# Side-chain replacements in a minibinder against a cobalamin biosynthesis protein

The target is a cobalamin biosynthesis protein from Actinoplanes sp. TFC3.

Target sequence: MSFYLGIGARSGVLITELEQAVAALELTEVAGVGTLDRRGFLMEAFAAGRGGPLLLFSQAELAQVRTPGVVLRTGAPSVAEASALLAAGPGARLVVPKRPFARVTVAVAERSL

Starting binder: NLLKKIKKNFKRLYKFLKKLGVSKKDLKRFKKIYKKVARRMLEMYPGKKDFSKSEINSIVKDIGLSALANFLDELAGYGDDDDDYY

All structures and effects on binding described here are computed predictions, not laboratory measurements.

## Leucine in place of Asn70

The starting binder is the first reference, the best design so far. Its Asn70, in the third helix, hydrogen-bonds to the backbone of target Gly12 and Val13. What does leucine do here?

The modelled interaction gets much weaker, and no reliable pose emerges. Leucine cannot make those bonds, and presumably nothing here compensates.

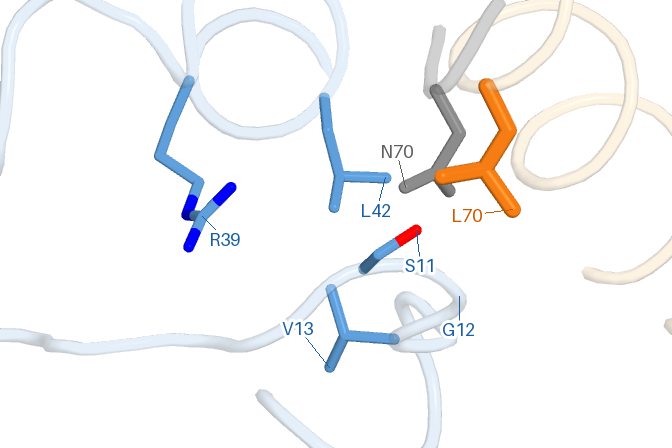
Leucine (orange) in place of binder Asn70 (gray), with target Ser11, Gly12 and Val13 among the residues in blue. Throughout, dashed lines are the polar contacts of just the one model drawn; the description keeps to bonds found in a majority of the models.

## Leucine in place of Asp62, glutamine in place of Asp73

On the same helix, Asp62 bonds to the backbone of target Thr16, and Asp73 to that of target Gly40, Phe41 and Leu42. What if both change?

The modelled interaction weakens, leaving the binder's placement uncertain. Acidic side chains suit backbone NH groups, so either loss could matter.

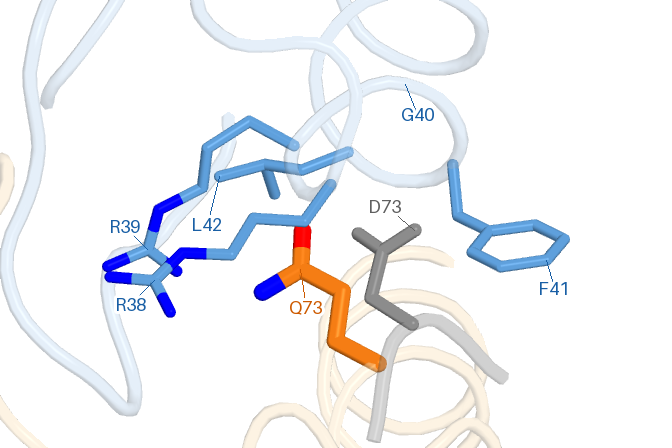
Glutamine in place of binder Asp73, near target Arg39 through Leu42.

## Glutamate in place of Asp73, proline in place of Tyr85

Asp73 also rests against target Arg39, while Tyr85, in the binder's tail, lies against target Arg10 and Ala102 through Thr105. How does this pair of replacements fare?

The modelled interaction is about as strong as before, and the reference stays. Glu73 trades the backbone bonds for a salt bridge with target Arg39, and Pro85 finds no lasting partner. The tyrosine's contacts seem dispensable.

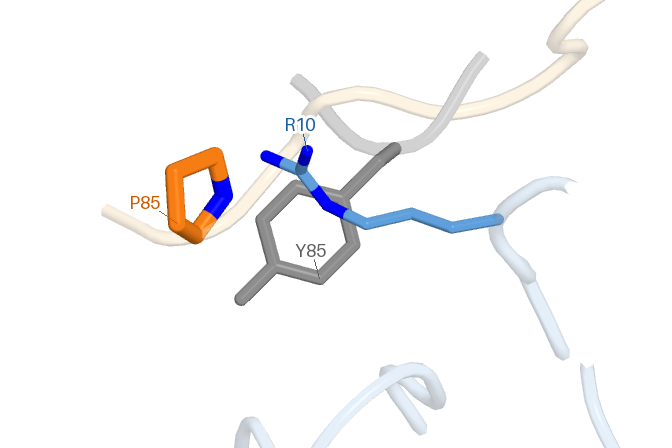
Proline in place of binder Tyr85, with target Arg10.

## Isoleucine in place of Asp62

What happens when only Asp62, the partner of target Thr16, changes?

A much weaker modelled interaction results, with no dependable pose. Isoleucine cannot accept the backbone hydrogen bond, which probably helps anchor the helix.

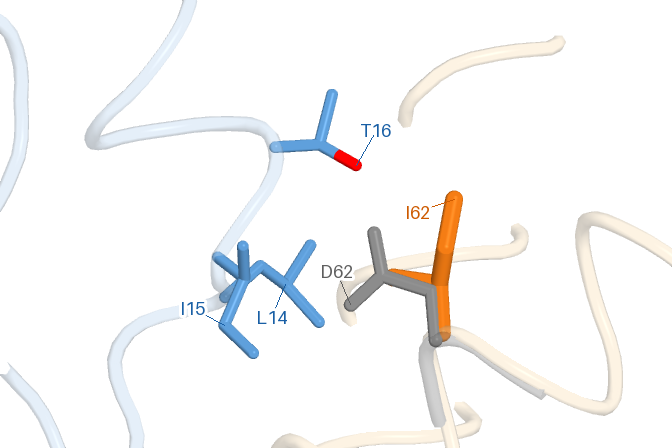
Isoleucine in place of binder Asp62, beside target Leu14, Ile15 and Thr16.

## Glycine in place of Ser66

Binder Ser66 touches target Leu14 and bonds to the backbone of target Ile15. What does removing its side chain do?

The modelled interaction weakens sharply, and the pose is unresolved. Glycine gives up the hydroxyl and tends to loosen helices; either could be responsible.

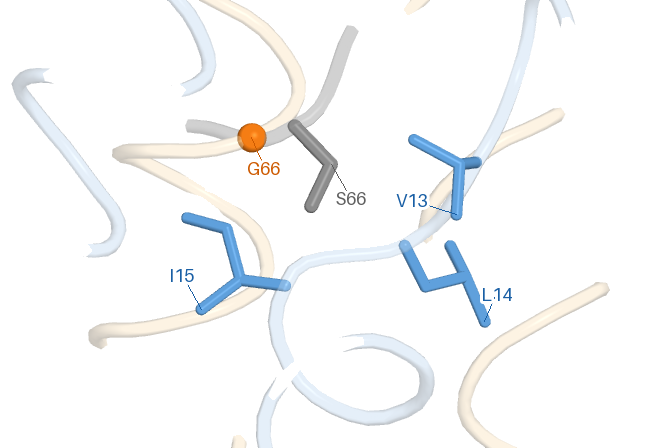
Glycine in place of binder Ser66, beside target Val13, Leu14 and Ile15.

## Isoleucine in place of Asp73, asparagine in place of Tyr85

Asp73 holds the target backbone around Phe41, and Tyr85 lies by target Arg103. What follows from making the first hydrophobic and the second smaller?

This variant's modelled interaction is weaker. Ile73 only grazes target Arg38, Arg39 and Leu42, and Asn85 has no steady contact. Since an earlier variant tolerates losing the tyrosine, the missing acid is the likelier cause.

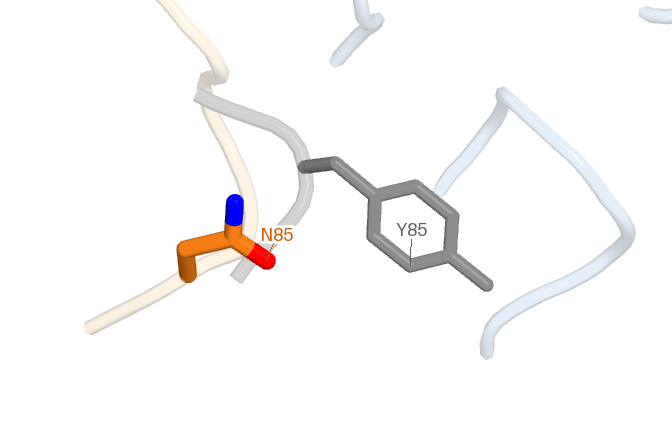
Asparagine in place of binder Tyr85, with no target residue near enough to draw.

## Glutamate in place of Lys36 and of Asp73

Lys36, in the binder's second helix, sits near the like charge of target Arg103, and Asp73 lies against target Arg39. What do two glutamates bring?

The modelled interaction holds roughly level, so the reference is unchanged. Glu36 finds no steady partner, while Glu73 again pairs with target Arg39. The repulsion at Lys36 appears to matter little.

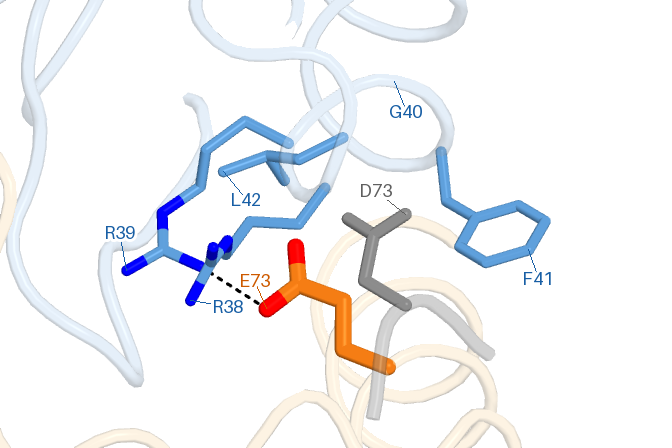
Glutamate in place of binder Asp73, near target Arg38 through Leu42.

## Isoleucine in place of Asp62, leucine in place of Asn70

Both original residues bond to the target backbone between Gly12 and Thr16. How do these replacements behave together?

The modelled interaction is far weaker, without a trustworthy pose. As when each is made alone, hydrophobic bulk apparently cannot offset the lost hydrogen bonds in this reference.

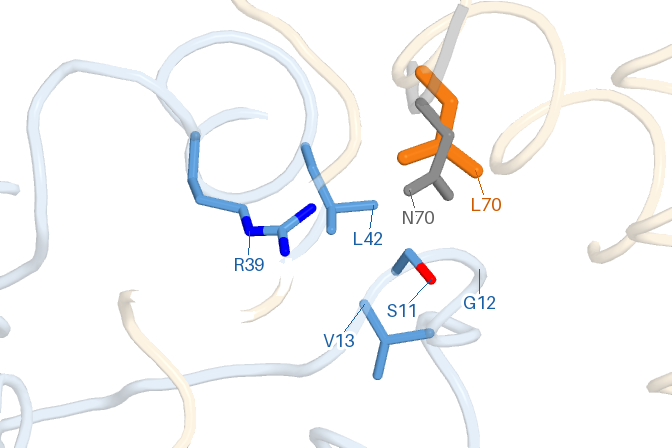
Leucine in place of binder Asn70, near target Ser11, Gly12 and Val13.

## Leucine in place of Met44, asparagine in place of Asp73, glutamate in place of Tyr78

These binder residues touch target Thr16, Arg39 through Leu42, and Arg38, respectively. What comes of changing all three?

The modelled interaction loses strength, and no clear pose is found. Neutralizing Asp73 may contribute, but the effects cannot be separated.

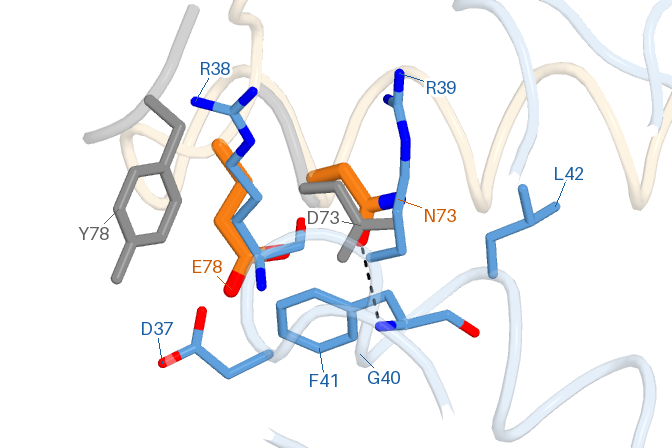
Asparagine in place of binder Asp73 and glutamate in place of Tyr78, near target Asp37 through Leu42.

## Alanine in place of Val37, lysine in place of Leu72, proline in place of Tyr85

Binder Val37 touches target Gly12 and Leu14, Leu72 rests on target Phe41, and Tyr85 lies by target Arg103. What does this combination do?

The modelled interaction gets stronger, and this variant, with all three replacements, becomes the reference. Ala37 just brushes target Leu14, Lys72 still contacts target Phe41, and Pro85 meets target Val79. Binder Asp82 and Asp83 now reach target Arg39 and Arg10, respectively. The resettled acidic tail may help, but no single replacement can be credited.

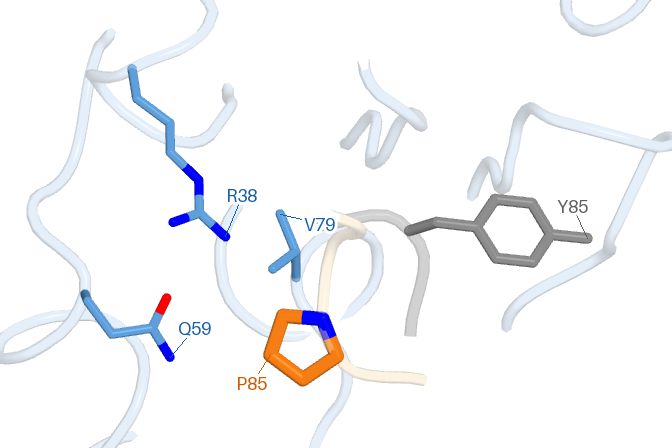
Proline in place of binder Tyr85, with target Arg38, Gln59 and Val79.

## Asparagine in place of Ala37, proline in place of Ala76 and of Asp82

The two binder alanines lightly touch target Leu14 and Phe41, while Asp82 forms a salt bridge with target Arg38 and backbone bonds with target Ser11 and Arg39. How does this variant compare?

Its modelled interaction is weaker. Asn37 gains a bond to the backbone of target Gly12, but binder Asn70 loses its own. Pro76 has no stable contact, and Pro82 only skims target Arg38. Proline lacks both a charge and a backbone NH, so the tail probably loses grip.

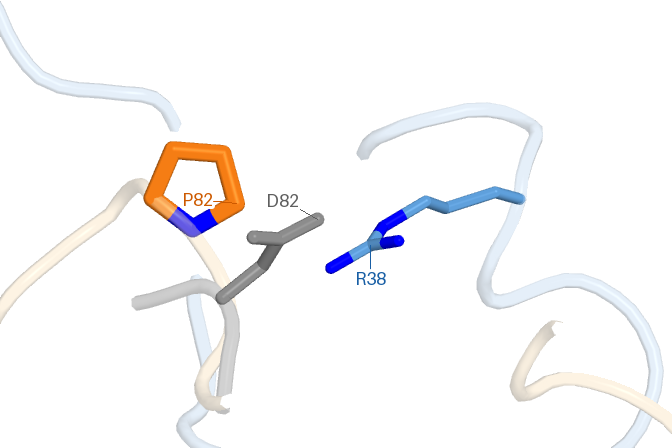
Proline in place of binder Asp82, beside target Arg38.

## Glutamate in place of Lys72 and of Asp84

Binder Lys72 lies on target Phe41, while Asp84 bonds to the backbone of target Ala9 and pairs with target Arg38 and Arg39. What if both become glutamate?

The modelled interaction declines. Glu72 keeps the Phe41 contact, but Glu84 moves to target Ser78, Val79, Ala80 and Thr105, and binder Asp83 loses its salt bridge with target Arg10. Lost charge pairs may be the cost, though the charge reversal at binder position 72 could also count.

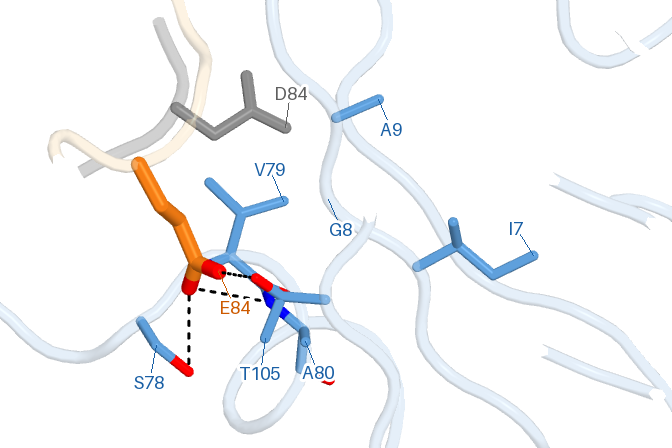
Glutamate in place of binder Asp84, with target Ala9, Ser78, Val79, Ala80 and Thr105.

## Glutamine in place of Asp62

Binder Asp62 now bonds to both backbone and side chain of target Thr16, but sits near the like charge of target Glu19. How does a neutral amide do?

The modelled interaction becomes weaker. Gln62 keeps only the side-chain bond, suggesting that holding the backbone matters more than relieving the repulsion.

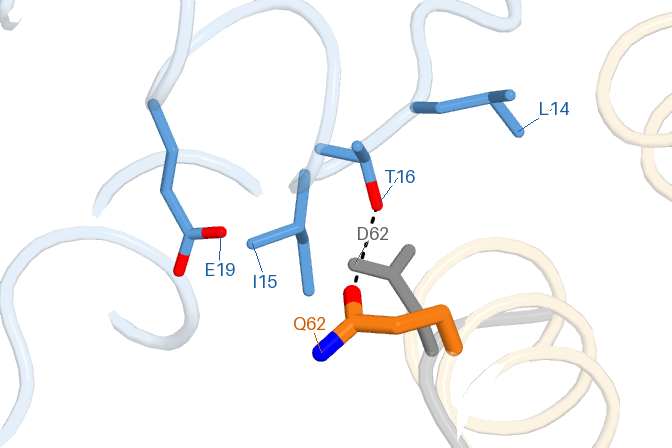
Glutamine in place of binder Asp62, near target Thr16 and Glu19.

## Tyrosine in place of Pro85

Binder Pro85 touches target Val79. What does restoring the original tyrosine do?

The modelled interaction strengthens, making this variant the reference. Tyr85 lies against target Thr74, away from its starting site. The contacts do not clearly explain the gain, but it suggests that proline was not behind the earlier one.

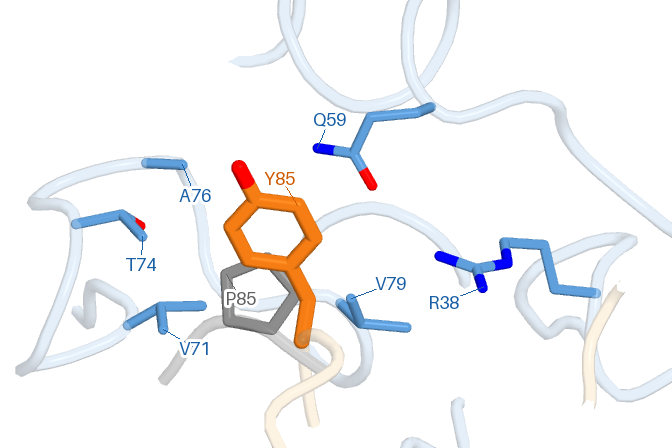
Tyrosine in place of binder Pro85, with target Thr74 and Val79.

## Glutamine in place of Ala37, leucine in place of Asn70

Binder Ala37 scarcely reaches target Leu14, and Asn70 bonds to the backbone of target Gly12 and Val13. What happens when they change together?

A stronger modelled interaction results, and both replacements enter the reference. The pose shifts: Gln37 bonds to the backbone of target Gly12, Leu70 rests on target Ser11 and Gly12, and binder Asp62 adds a bond to the backbone of target Ile15. Glutamine may take over the asparagine's bonding role, which would explain why leucine fares differently here. The reference has also changed since leucine was first tried, so this remains an inference.

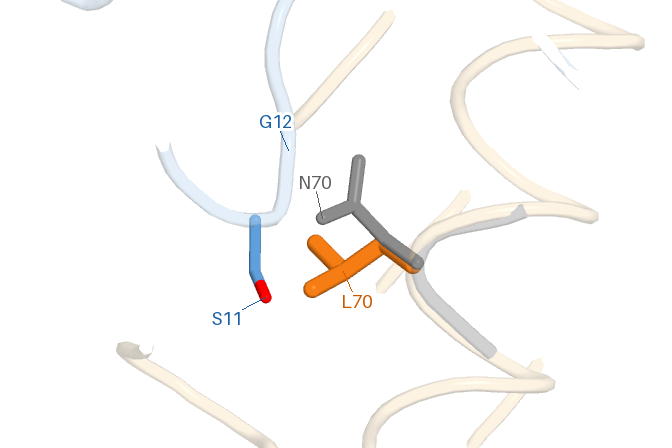
Leucine in place of binder Asn70, beside target Ser11 and Gly12.

## Aspartate in place of Arg40, glutamate in place of Met41, leucine in place of Asp62

Binder Arg40 bonds to the backbone of target Gly12 and sits near target Arg103, Met41 covers target Leu14 and Thr16, and Asp62 holds the backbone of target Ile15 and Thr16. What do these replacements yield?

The modelled interaction gets far weaker. In a shifted pose, Asp40 pairs with target Arg103, Glu41 bonds to target Thr16, and Leu62 merely touches target Ile15. The new polar contacts apparently cannot repay the lost backbone bonds and methionine packing.

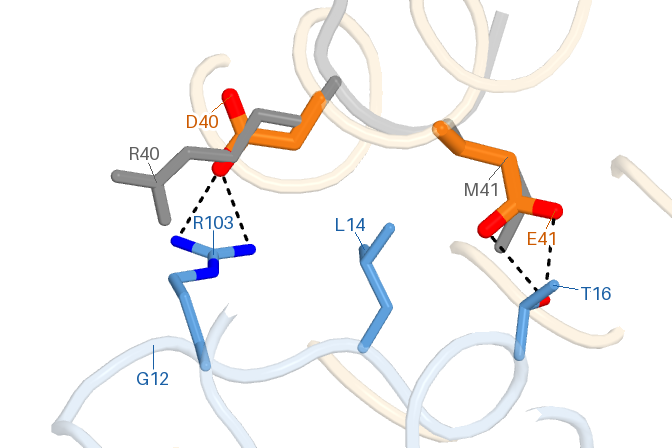
Aspartate in place of binder Arg40 and glutamate in place of Met41, with target Gly12, Leu14, Thr16 and Arg103.

## Leucine in place of Ala69, tyrosine in place of Asp84

Binder Ala69 sits against target Phe41 and Leu42, while Asp84 now bonds to target Ser78 and the backbone of target Val79 and Ala80. What do larger side chains do?

The modelled interaction falls off greatly. The pose moves, and although Leu69 keeps the same partners, binder Leu65 and Leu68 lose target Phe41. Tyr84 touches target Gln59 instead of making the aspartate's bonds. Crowding at the helix, a loosened tail or both may be responsible.

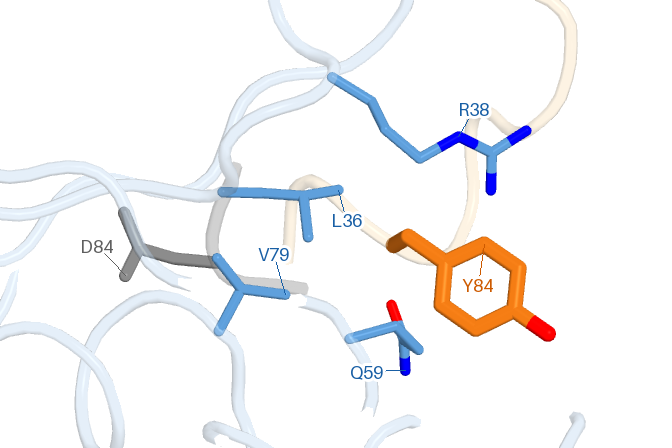
Tyrosine in place of binder Asp84, with target Leu36, Arg38, Gln59 and Val79.

## What the predictions favor

The best design overall has glutamine in place of Val37, leucine in place of Asn70 and lysine in place of Leu72. Its modelled interaction is much stronger than the starting binder's, and its interface is predicted with confidence.

Final binder: NLLKKIKKNFKRLYKFLKKLGVSKKDLKRFKKIYKKQARRMLEMYPGKKDFSKSEINSIVKDIGLSALALFKDELAGYGDDDDDYY

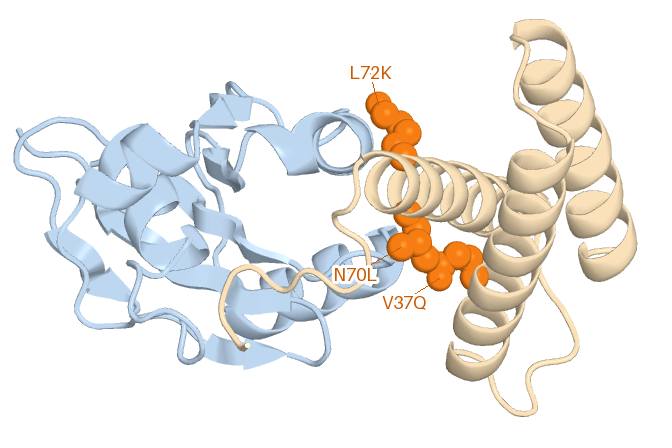
The final complex, with the target pale blue, the binder pale orange and side chains that differ from the start as orange spheres.

The predictions favor a binder that hydrogen-bonds to the target backbone from Gly12 to Thr16. Binder Asp62 has the clearest support, since every variant replacing it has a weaker modelled interaction. Binder Ser66 is preferred over glycine, and Leu70 is favored only in the design where Gln37 bonds to target Gly12.

Hydrophobic contacts surround these bonds. Binder Met41 and Met44 cover target Leu14, while binder Leu65, Leu68 and the small Ala69 meet target Phe41, though none is tested alone.

Target Arg10, Arg38 and Arg39 appear to want acidic partners: aspartate or glutamate at binder position 73, and the tail aspartates from 80 to 83. Binder Asp84 adds hydrogen bonds around target Ser78, and tyrosine is preferred to proline at binder position 85.

The predictions discourage removing a backbone hydrogen bond without a substitute and, less conclusively, neutralizing binder Asp73, enlarging binder Ala69 or disrupting the tail's aspartates. Relieving like charges near target Arg103 or Glu19 brings no predicted gain in these variants.